A glutamine on a short loop, with a phenylalanine and a histidine on the strands to either side, marked the site on Transcriptional Coactivator p15 (PC4) from Rhodobacterales, whose sequence here may be a single domain. The binder was an antibody Fv. Every structure and every effect on binding came from a computational model, and none was measured.

Target: MALITQIPKNSREEYRVTRDEFQGHDLINIRVYFASEDGEMRPDGQGASFRVSLLPDFMDALSKAEAA

Starting binder: VH: QVQLKESGPGLVAPSQSLSITCTVSGFSLTDYNVNWIRQPPGKGLEWLGMIWDDGDAYYNSALKSRLSITKDNSKSQVFLKMNSLQTDDTARYYCARGDDEIGDFGAFAYWGQGTLVTVSA VL: DIQMTQTTSSLSASLGDRVTISCRASHDISYNLNWYQQKPDGTLKLLIYYASLLASGVPSRFSGSGSGTDYSLTISNLEQEDVATYFCQQYKSDILTFGGGTKLEIK

A model of the two together, with the target as the first chain:
């Protein structure tokens, strides 16, 4: 399980990309975290989780969206 | 609508095996995982194991030697088998579905009503 | 295995109160924490997932918070229908575990 990267969304929020293993299944999680008033980053309801085996399909879809 | 319903034997003698069936409707077992949880009378919840949509099963390590979770996708049924029952295996047994919509596989969004199993000499 | 502790086994409160139920993990669970409500008839309902996210159809008077090993469920404006036992549950490890439960009663 690893935090891969954070991608800034705005001054108070970021996307966090993690790779996790759960019960022998490899998962990619992408979720928004926001800066709370106490300075801690906390999760938001904006997110998705999918198996690593689907990553090529997601990459292809994102490439198509960029070209549109 | 998503539904899960457990069906079990009610009363079982010690040292025998337990078999419980979870019959599901409103979703396909090829798309979702199913969990088994039990609750002894007046006590808390204990996770027993999970079967994934691809058929991989994972078990509570404390019970792994006695448990088997299998399924028949075409019948919409998940099966729990537990060997070597003792009186402290008396509990209400639930099946529950994870929730891919939430994006986390470890949350139980849909529960059956549970079936009581009493292990008594 | 990750042990989940709810040190308060029961608590009593009045209608309209704000109550907080605590849950502690033996190891960092990084928000991988759910809350469930079990009504007196035994029916179970997911309230909160991923520590703080409200499940579908759950009233906004329920909220979750915490990080690391320390988590809590807050019920604002307590109603009679909130009489139940509340369980936390972690899914950080491959072996899923529940807290012992906190029974809430209206006095």
């Amino acid at each position: 399980m690893a935090l891969i990267t954070q991608i800034p969304k705005n001054s108070r929020e970021e996307y966090r990309v993690t790779r996790d293993e759960f019960q022998g299944h490899d998962l990619i999680n992408i979720r928004v975290y926001f800066a709370s008033e106490d300075g801690e980053m906390r999760p938001d309801g904006q997110g998705a989780s999918f198996r690593v085996s689907l990553l090529p399909d997601f990459m292809d879809a994102l490439s198509k969206a960029e070209a549109a | 609508q998503v539904q899960l319903k457990e069906s079990g034997p009610g009363l079982v003698a010690p040292s025998q095996s337990l078999s419980i069936t979870c019959t599901v409707s409103g979703f396909s077992l090829t798309d979702y995982n199913v969990n088994w949880i039990r609750q002894p009378p007046g006590k808390g919840l204990e996770w027993l194991g999970m079967i994934w949509d691809d058929g991989d099963a994972y078990y509570n390590s404390a019970l792994k030697s006695r448990l088997s979770i299998t399924k028949d996708n075409s019948k919409s049924q998940v099966f729990l088998k537990m060997n070597s029952l003792q009186t402290d295996d008396t509990a209400r047994y639930y099946c529950a579905r994870g929730d891919d919509e939430i994006g986390d596989f470890g949350a139980f969004a849909y529960w059956g009503q549970g079936t009581l199993v009493t292990v008594s000499a | 295995d990750i042990q989940m502790t709810q040190t308060t086994s029961s608590l009593s409160a009045s209608l309209g109160d704000r109550v907080t139920i605590s849950c502690r993990a033996s190891h960092d669970i990084s928000y991988n924490l759910n809350w469930y409500q079990q009504k007196p008839d035994g029916t179970l309902k997911l309230l909160i997932y991923y520590a703080s996210l409200l499940a579908s159809g759950v009233p906004s008077r329920f909220s979750g918070s915490g990080s690391g090993t320390d988590y809590s469920l807050t019920i604002s404006n307590l109603e009679q229908e909130d009489v139940a036992t509340y369980f936390c549950q972690q899914y950080k490890s491959d072996i899923l575990t529940f807290g012992g439960g906190t029974k809430l009663e209206i006095k």

Numbering runs sequentially along each chain. Binder residues are labelled heavy or light, and unlabelled residues belong to the target.

At the start, heavy CDR-H2 and light CDR-L3 surrounded that glutamine, Gln23. Heavy Asp53 and heavy Asp54 paired with Arg51, heavy Phe105 and light Leu96 rested on Phe22, and light CDR-L1 and CDR-L2 covered the stretch around Pro43. Each mutant was built on the running best and compared with it.

Heavy D104T with light S30D was a predicted improvement on the starting design. Heavy Asp104, in CDR-H3, had formed a salt bridge with Arg31, whereas the threonine made no lasting contact. Neither did light position 30, before or after. Light Tyr31 and light Ser67 also lost hydrogen bonds, so the contacts did not explain the gain. Both mutations were carried forward.

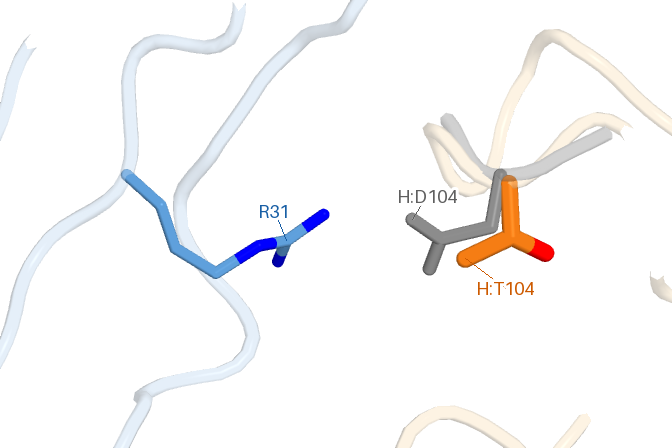
Heavy D104T beside Arg31, with the old side chain gray, the new one orange and the target's residues blue. Throughout, dashed lines are the polar contacts of just the one model drawn; only those that persist from model to model count as bonds in the text.

Heavy Y58G with light Y31E/S93F probably left the binder holding the target less tightly, by the model's estimate. Heavy Tyr58 had packed on Gln23, light Tyr31 had hydrogen-bonded to Glu40 and covered Pro43, and light Ser93 had grazed Phe22. The mutant could not be placed reliably. Losing aromatic surface or bringing a carboxylate near Glu40 may have hurt.

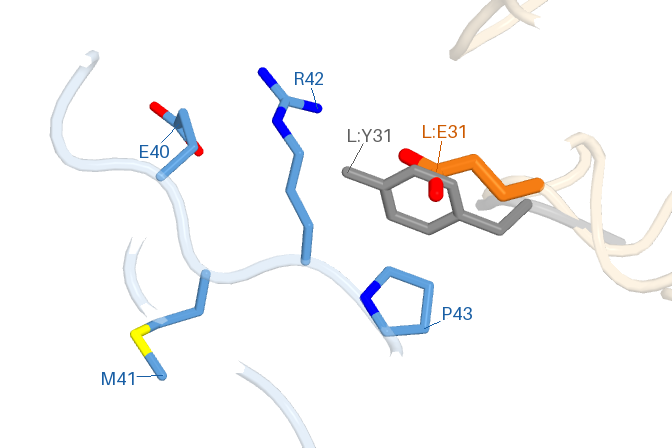
Light Y31E with Glu40, Met41, Arg42 and Pro43.

With light N32K/L53K/Y91F introduced, the predicted affinity rose. In CDR-L2, light Leu53 had lain against Asp44 and Gly45, and the lysine kept the Gly45 contact while bringing positive charge toward an acidic loop. Light Lys32 only brushed Met1, and light Phe91 grazed Phe22 as the tyrosine had. Charge matching was a plausible cause, though no mutation was isolated. This became the running best.

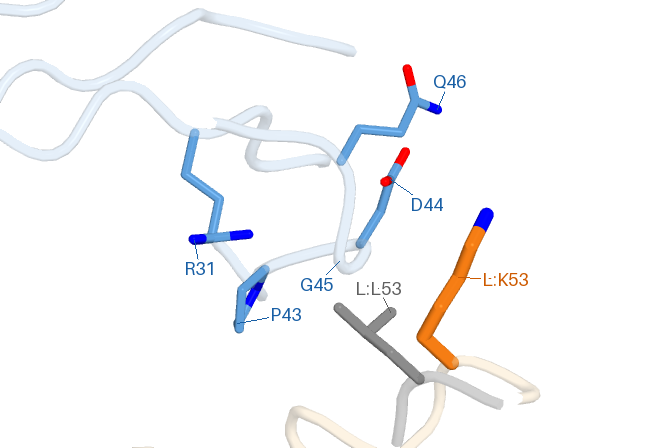
Light L53K with Pro43, Asp44 and Gly45.

There was reason to expect that light D94E made binding weaker. The CDR-L3 glutamate preserved the aspartate's backbone-mediated hydrogen bonds and packing with Gln23, and it also reached Phe22. However, heavy Phe105 and light Leu96 both came off that ring, suggesting that the extra methylene crowded the binder's hydrophobic contacts.

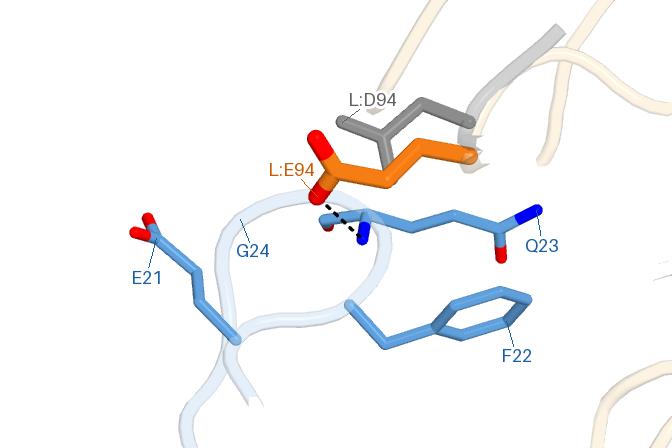
Light D94E with Phe22, Gln23 and Gly24.

In a word, the prediction for heavy W52M/D56N with light K32W was worse, and by a wide margin. Heavy Trp52 had spanned Phe22, Gln23 and His25 and hydrogen-bonded to Gln23, while heavy Asp56 had leaned on His25. No trustworthy pose emerged. Methionine lacks the indole's flat face and hydrogen-bond donor, but the added bulk at light position 32, previously just touching Met1, could also have mattered.

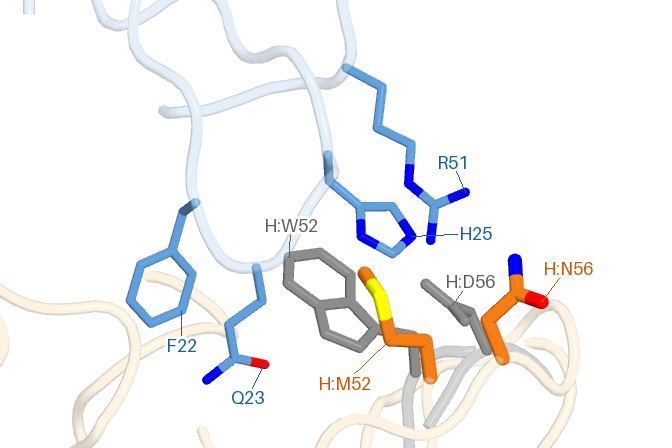
Heavy W52M/D56N laid onto the earlier design's pose, with Phe22, Gln23, His25 and Arg51.

Heavy G103S with light D94S brought essentially no predicted change from the running best. Heavy Ser103 gave up the glycine's backbone hydrogen bond to Arg31 and merely skimmed that area. Light Ser94 reproduced the aspartate's contacts with Gln23, which suggested that compact size mattered more there than charge. Neither mutation was kept.

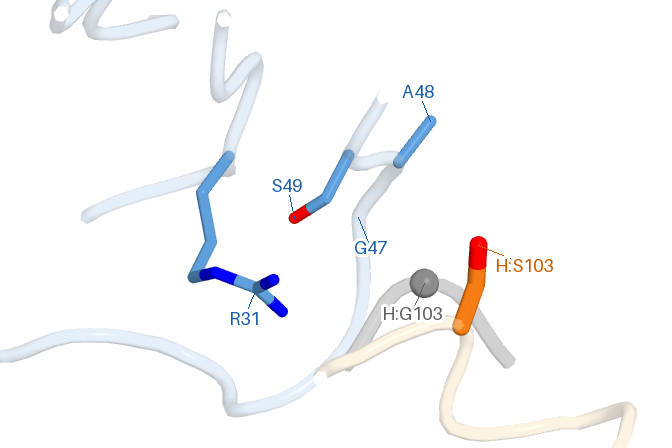
Heavy G103S with Arg31, Gly47, Ala48 and Ser49.

Heavy W52H with light D30L probably loosened the binder's modelled grip. The histidine bonded to the Gln23 backbone and packed on Gly24 and His25, but no longer covered Phe22. The pose shifted, and heavy Asp54 lost both His25 and Arg51. Light Leu30 made no stable contact where the aspartate had grazed Met1. The smaller ring may have braced CDR-H2 poorly, though the mutations were not separated.

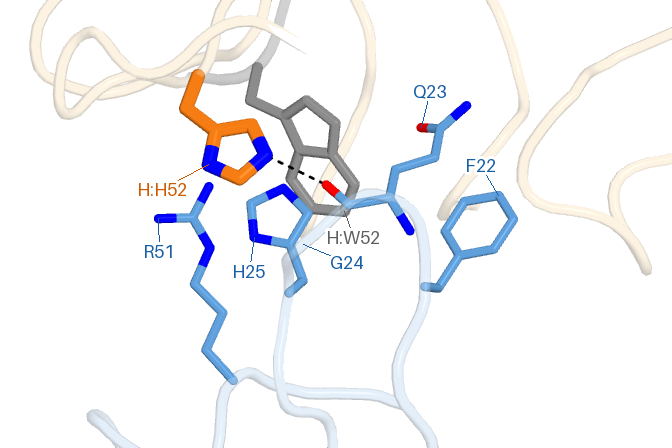
Heavy W52H with Phe22, Gln23, Gly24, His25 and Arg51.

With heavy I102E and light K32I/D94L introduced, the computed affinity fell sharply. Heavy Ile102 and light Lys32 had been only marginally in touch with the target, whereas light Asp94 had held Gln23. The model found no dependable pose. A branched hydrophobe may have fitted badly against that polar loop, but any of the mutations could have been responsible.

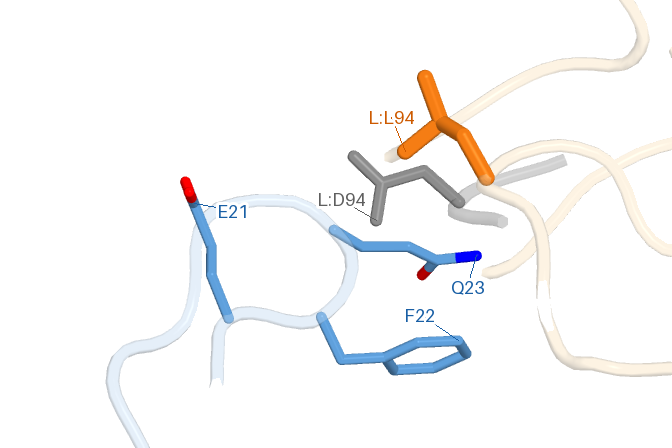
Light D94L with Glu21, Phe22 and Gln23.

Light Y31M was expected to make binding stronger. The CDR-L1 methionine surrendered the tyrosine's hydrogen bonds to Glu40 and Arg42 but still packed on Arg42 and Pro43. Next door, light Asp30 gained a salt bridge with Arg42 and packing on Pro43, and the heavy Gly103 backbone bonded to Ser49. A slimmer, flexible side chain apparently let the acid reach the arginine. The mutation was carried forward.

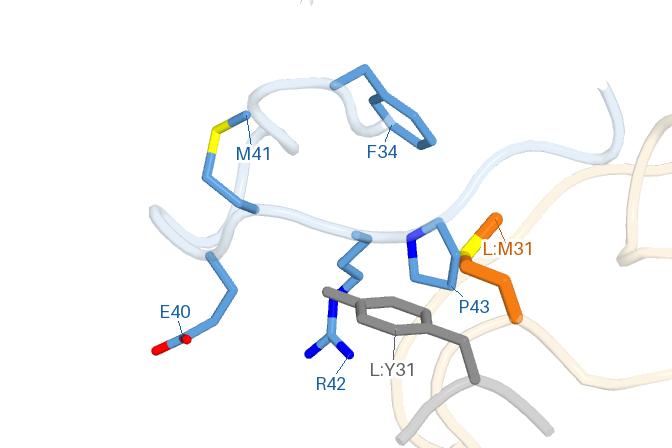
Light Y31M with Glu40, Arg42 and Pro43.

Summed up in a word, the forecast for light L96V was neutral. The shorter CDR-L3 side chain withdrew from Phe22 and only brushed Gln23. Heavy Trp52 moved its hydrogen bond to the Gln23 backbone, and heavy Tyr58 picked up Gly24. Either these offset the loss or the leucine contact had been worth little. The leucine stayed.

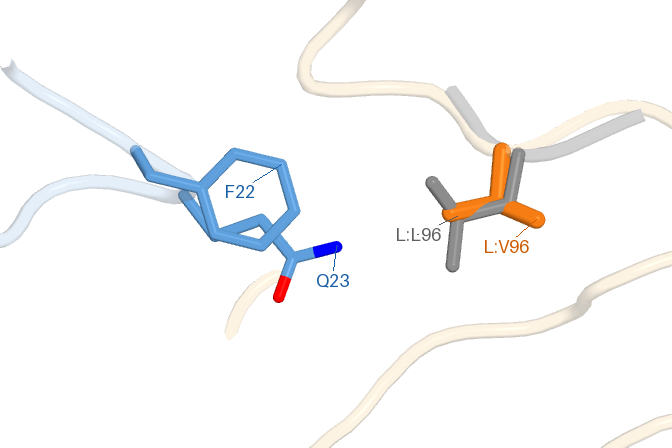
Light L96V with Phe22 and Gln23.

Heavy D53E/D99S came out about level with the running best in predicted binding. Heavy Glu53 retained the aspartate's salt bridge with Arg51, and heavy position 99 had no persistent target contact in either form. The flexible arginine seemed able to meet an acid of either length. The running best stood.

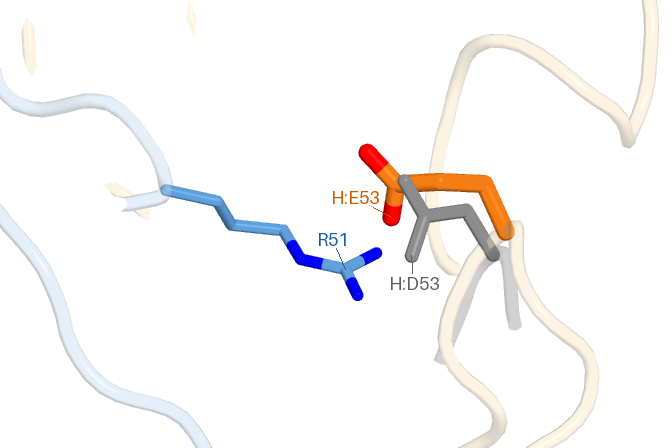
Heavy D53E with Arg51.

Heavy D54T/F105Y with light Y50R probably left the binder less tightly bound, according to the prediction. Heavy Thr54 lost the aspartate's salt bridge with Arg51 and hydrogen bond to His25. Light Arg50 put a positive charge beside Arg31, where the tyrosine had made a hydrogen bond, and let go of Pro43 and Asp44. Heavy Tyr105 packed on Phe22, Leu27 and Ser49 as before, so the charge changes were the likelier culprits.

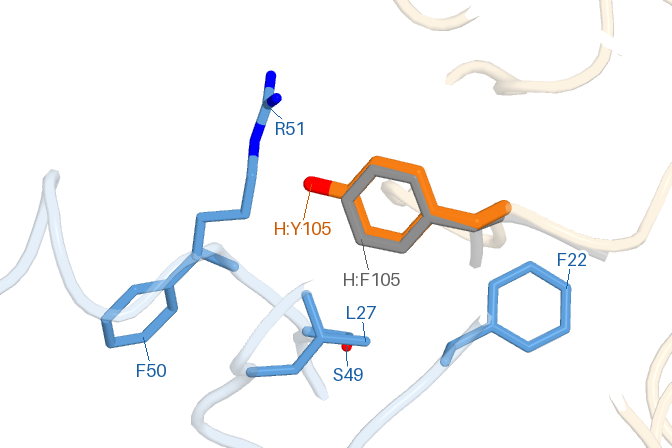
Heavy F105Y with Phe22, Leu27 and Ser49.

With heavy N33D and light S93T introduced, the modelled affinity climbed. Heavy position 33, in CDR-H1, made no regular contact before or after, and light Thr93 grazed Phe22 just as the serine had. Heavy Trp52 and heavy Tyr58 rearranged as they had in neutral mutants, so the contacts left this gain unexplained. The pair joined the running best.

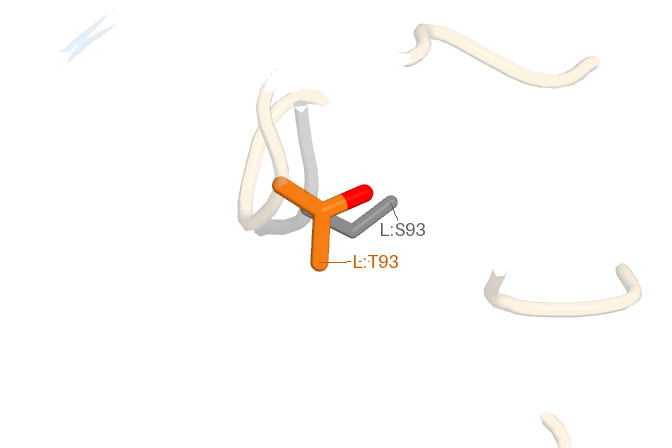
Light S93T, with no target residue close enough to be drawn.

The model gave reason to expect weaker binding from heavy D54S. The aspartate had packed and formed a salt bridge with Arg51 while hydrogen-bonding to His25. Serine managed only a hydrogen bond to Arg51, and heavy Asp56 took over the bond to His25. Made alone, this mutation suggested that a neutral hydroxyl could not replace the carboxylate, consistent with the earlier threonine.

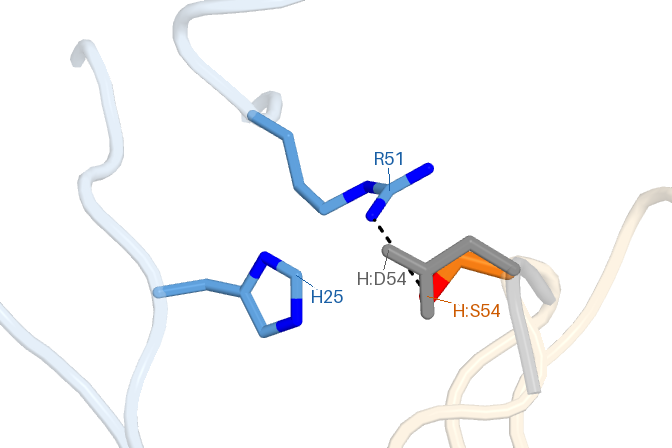
Heavy D54S with His25 and Arg51.

If I had to sum up the computed effect of heavy D56A with light D28S/D30G, it would be much worse. Light Asp28 and light Asp30 had both formed salt bridges with Arg42, and these vanished along with the packing of light Asp30 on Pro43. Heavy Ala56 scarcely reached His25, on which the aspartate had rested. Stripping the acids from around Arg42 was a likely cause, though not an isolated one.

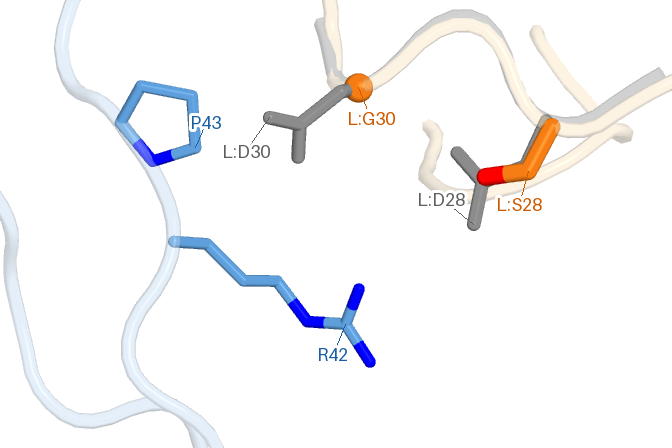
Light D28S/D30G with Arg42 and Pro43.

Heavy G103S/G106N was a large predicted regression from the running best. Heavy Ser103 lost the glycine's backbone hydrogen bonds to Arg31 and Ser49. Heavy Asn106 pressed on Phe22, which the glycine had only skimmed, and in the shifted pose heavy Phe105 left Phe22 and Leu27. Because heavy G103S had appeared in a neutral mutant, crowding by the asparagine was the stronger suspect, although that background had differed.

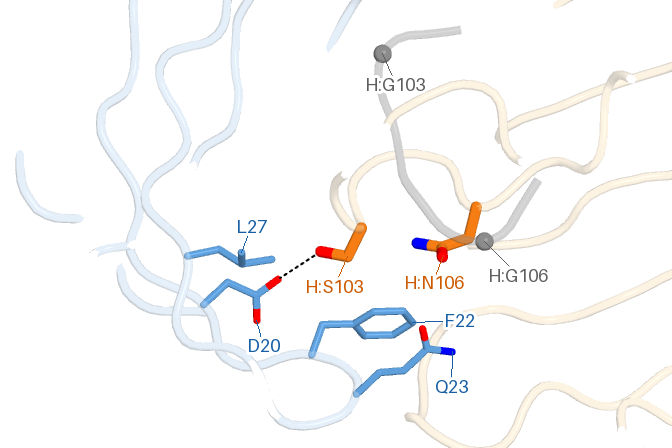
Heavy G103S/G106N with Asp20, Phe22, Gln23 and Leu27, the old binder laid onto the new pose.

The best design overall carried heavy N33D/D104T and light S30D/Y31M/N32K/L53K/Y91F/S93T. It had a confidently modelled interface and was predicted to bind far better than the start.

Final binder: VH: QVQLKESGPGLVAPSQSLSITCTVSGFSLTDYDVNWIRQPPGKGLEWLGMIWDDGDAYYNSALKSRLSITKDNSKSQVFLKMNSLQTDDTARYYCARGDDEIGTFGAFAYWGQGTLVTVSA VL: DIQMTQTTSSLSASLGDRVTISCRASHDIDMKLNWYQQKPDGTLKLLIYYASKLASGVPSRFSGSGSGTDYSLTISNLEQEDVATYFCQQFKTDILTFGGGTKLEIK

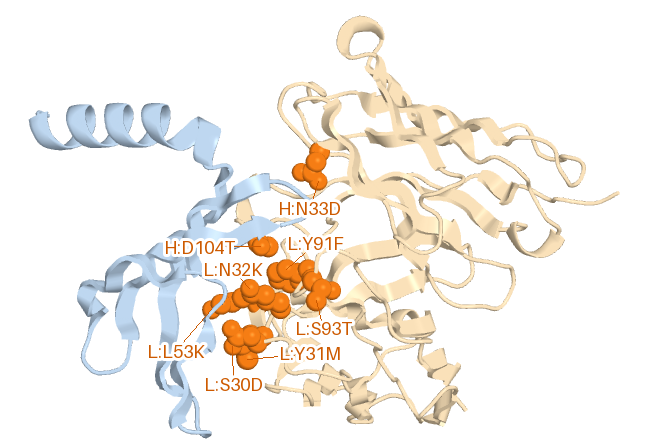
The whole final complex, with the target pale blue, the binder pale orange and side chains that differ from the start as orange spheres.

The predictions favored a binder that enclosed the Gln23 loop and matched the charges around it. At the loop, they favored tryptophan at heavy 52, supported by heavy Tyr58, and a compact polar residue at light 94. Phe22 and Leu27 suited an aromatic ring at heavy 105, with glycines at heavy 103 and 106 leaving room. Arg51 called for acids at heavy 53 and 54, the latter supported by a single mutation. Arg42 suited acids at light 28 and 30 beside a flexible methionine at light 31. Light Tyr50 served Arg31 and Pro43, and light Lys53 ended up in a salt bridge with Asp44.

The predictions argued against neutralizing the acids facing Arg42 or Arg51 and against lengthening light 94. On evidence from combined mutations only, they also disfavored replacing heavy Trp52, placing positive charge against Arg31 and adding bulk beside Phe22.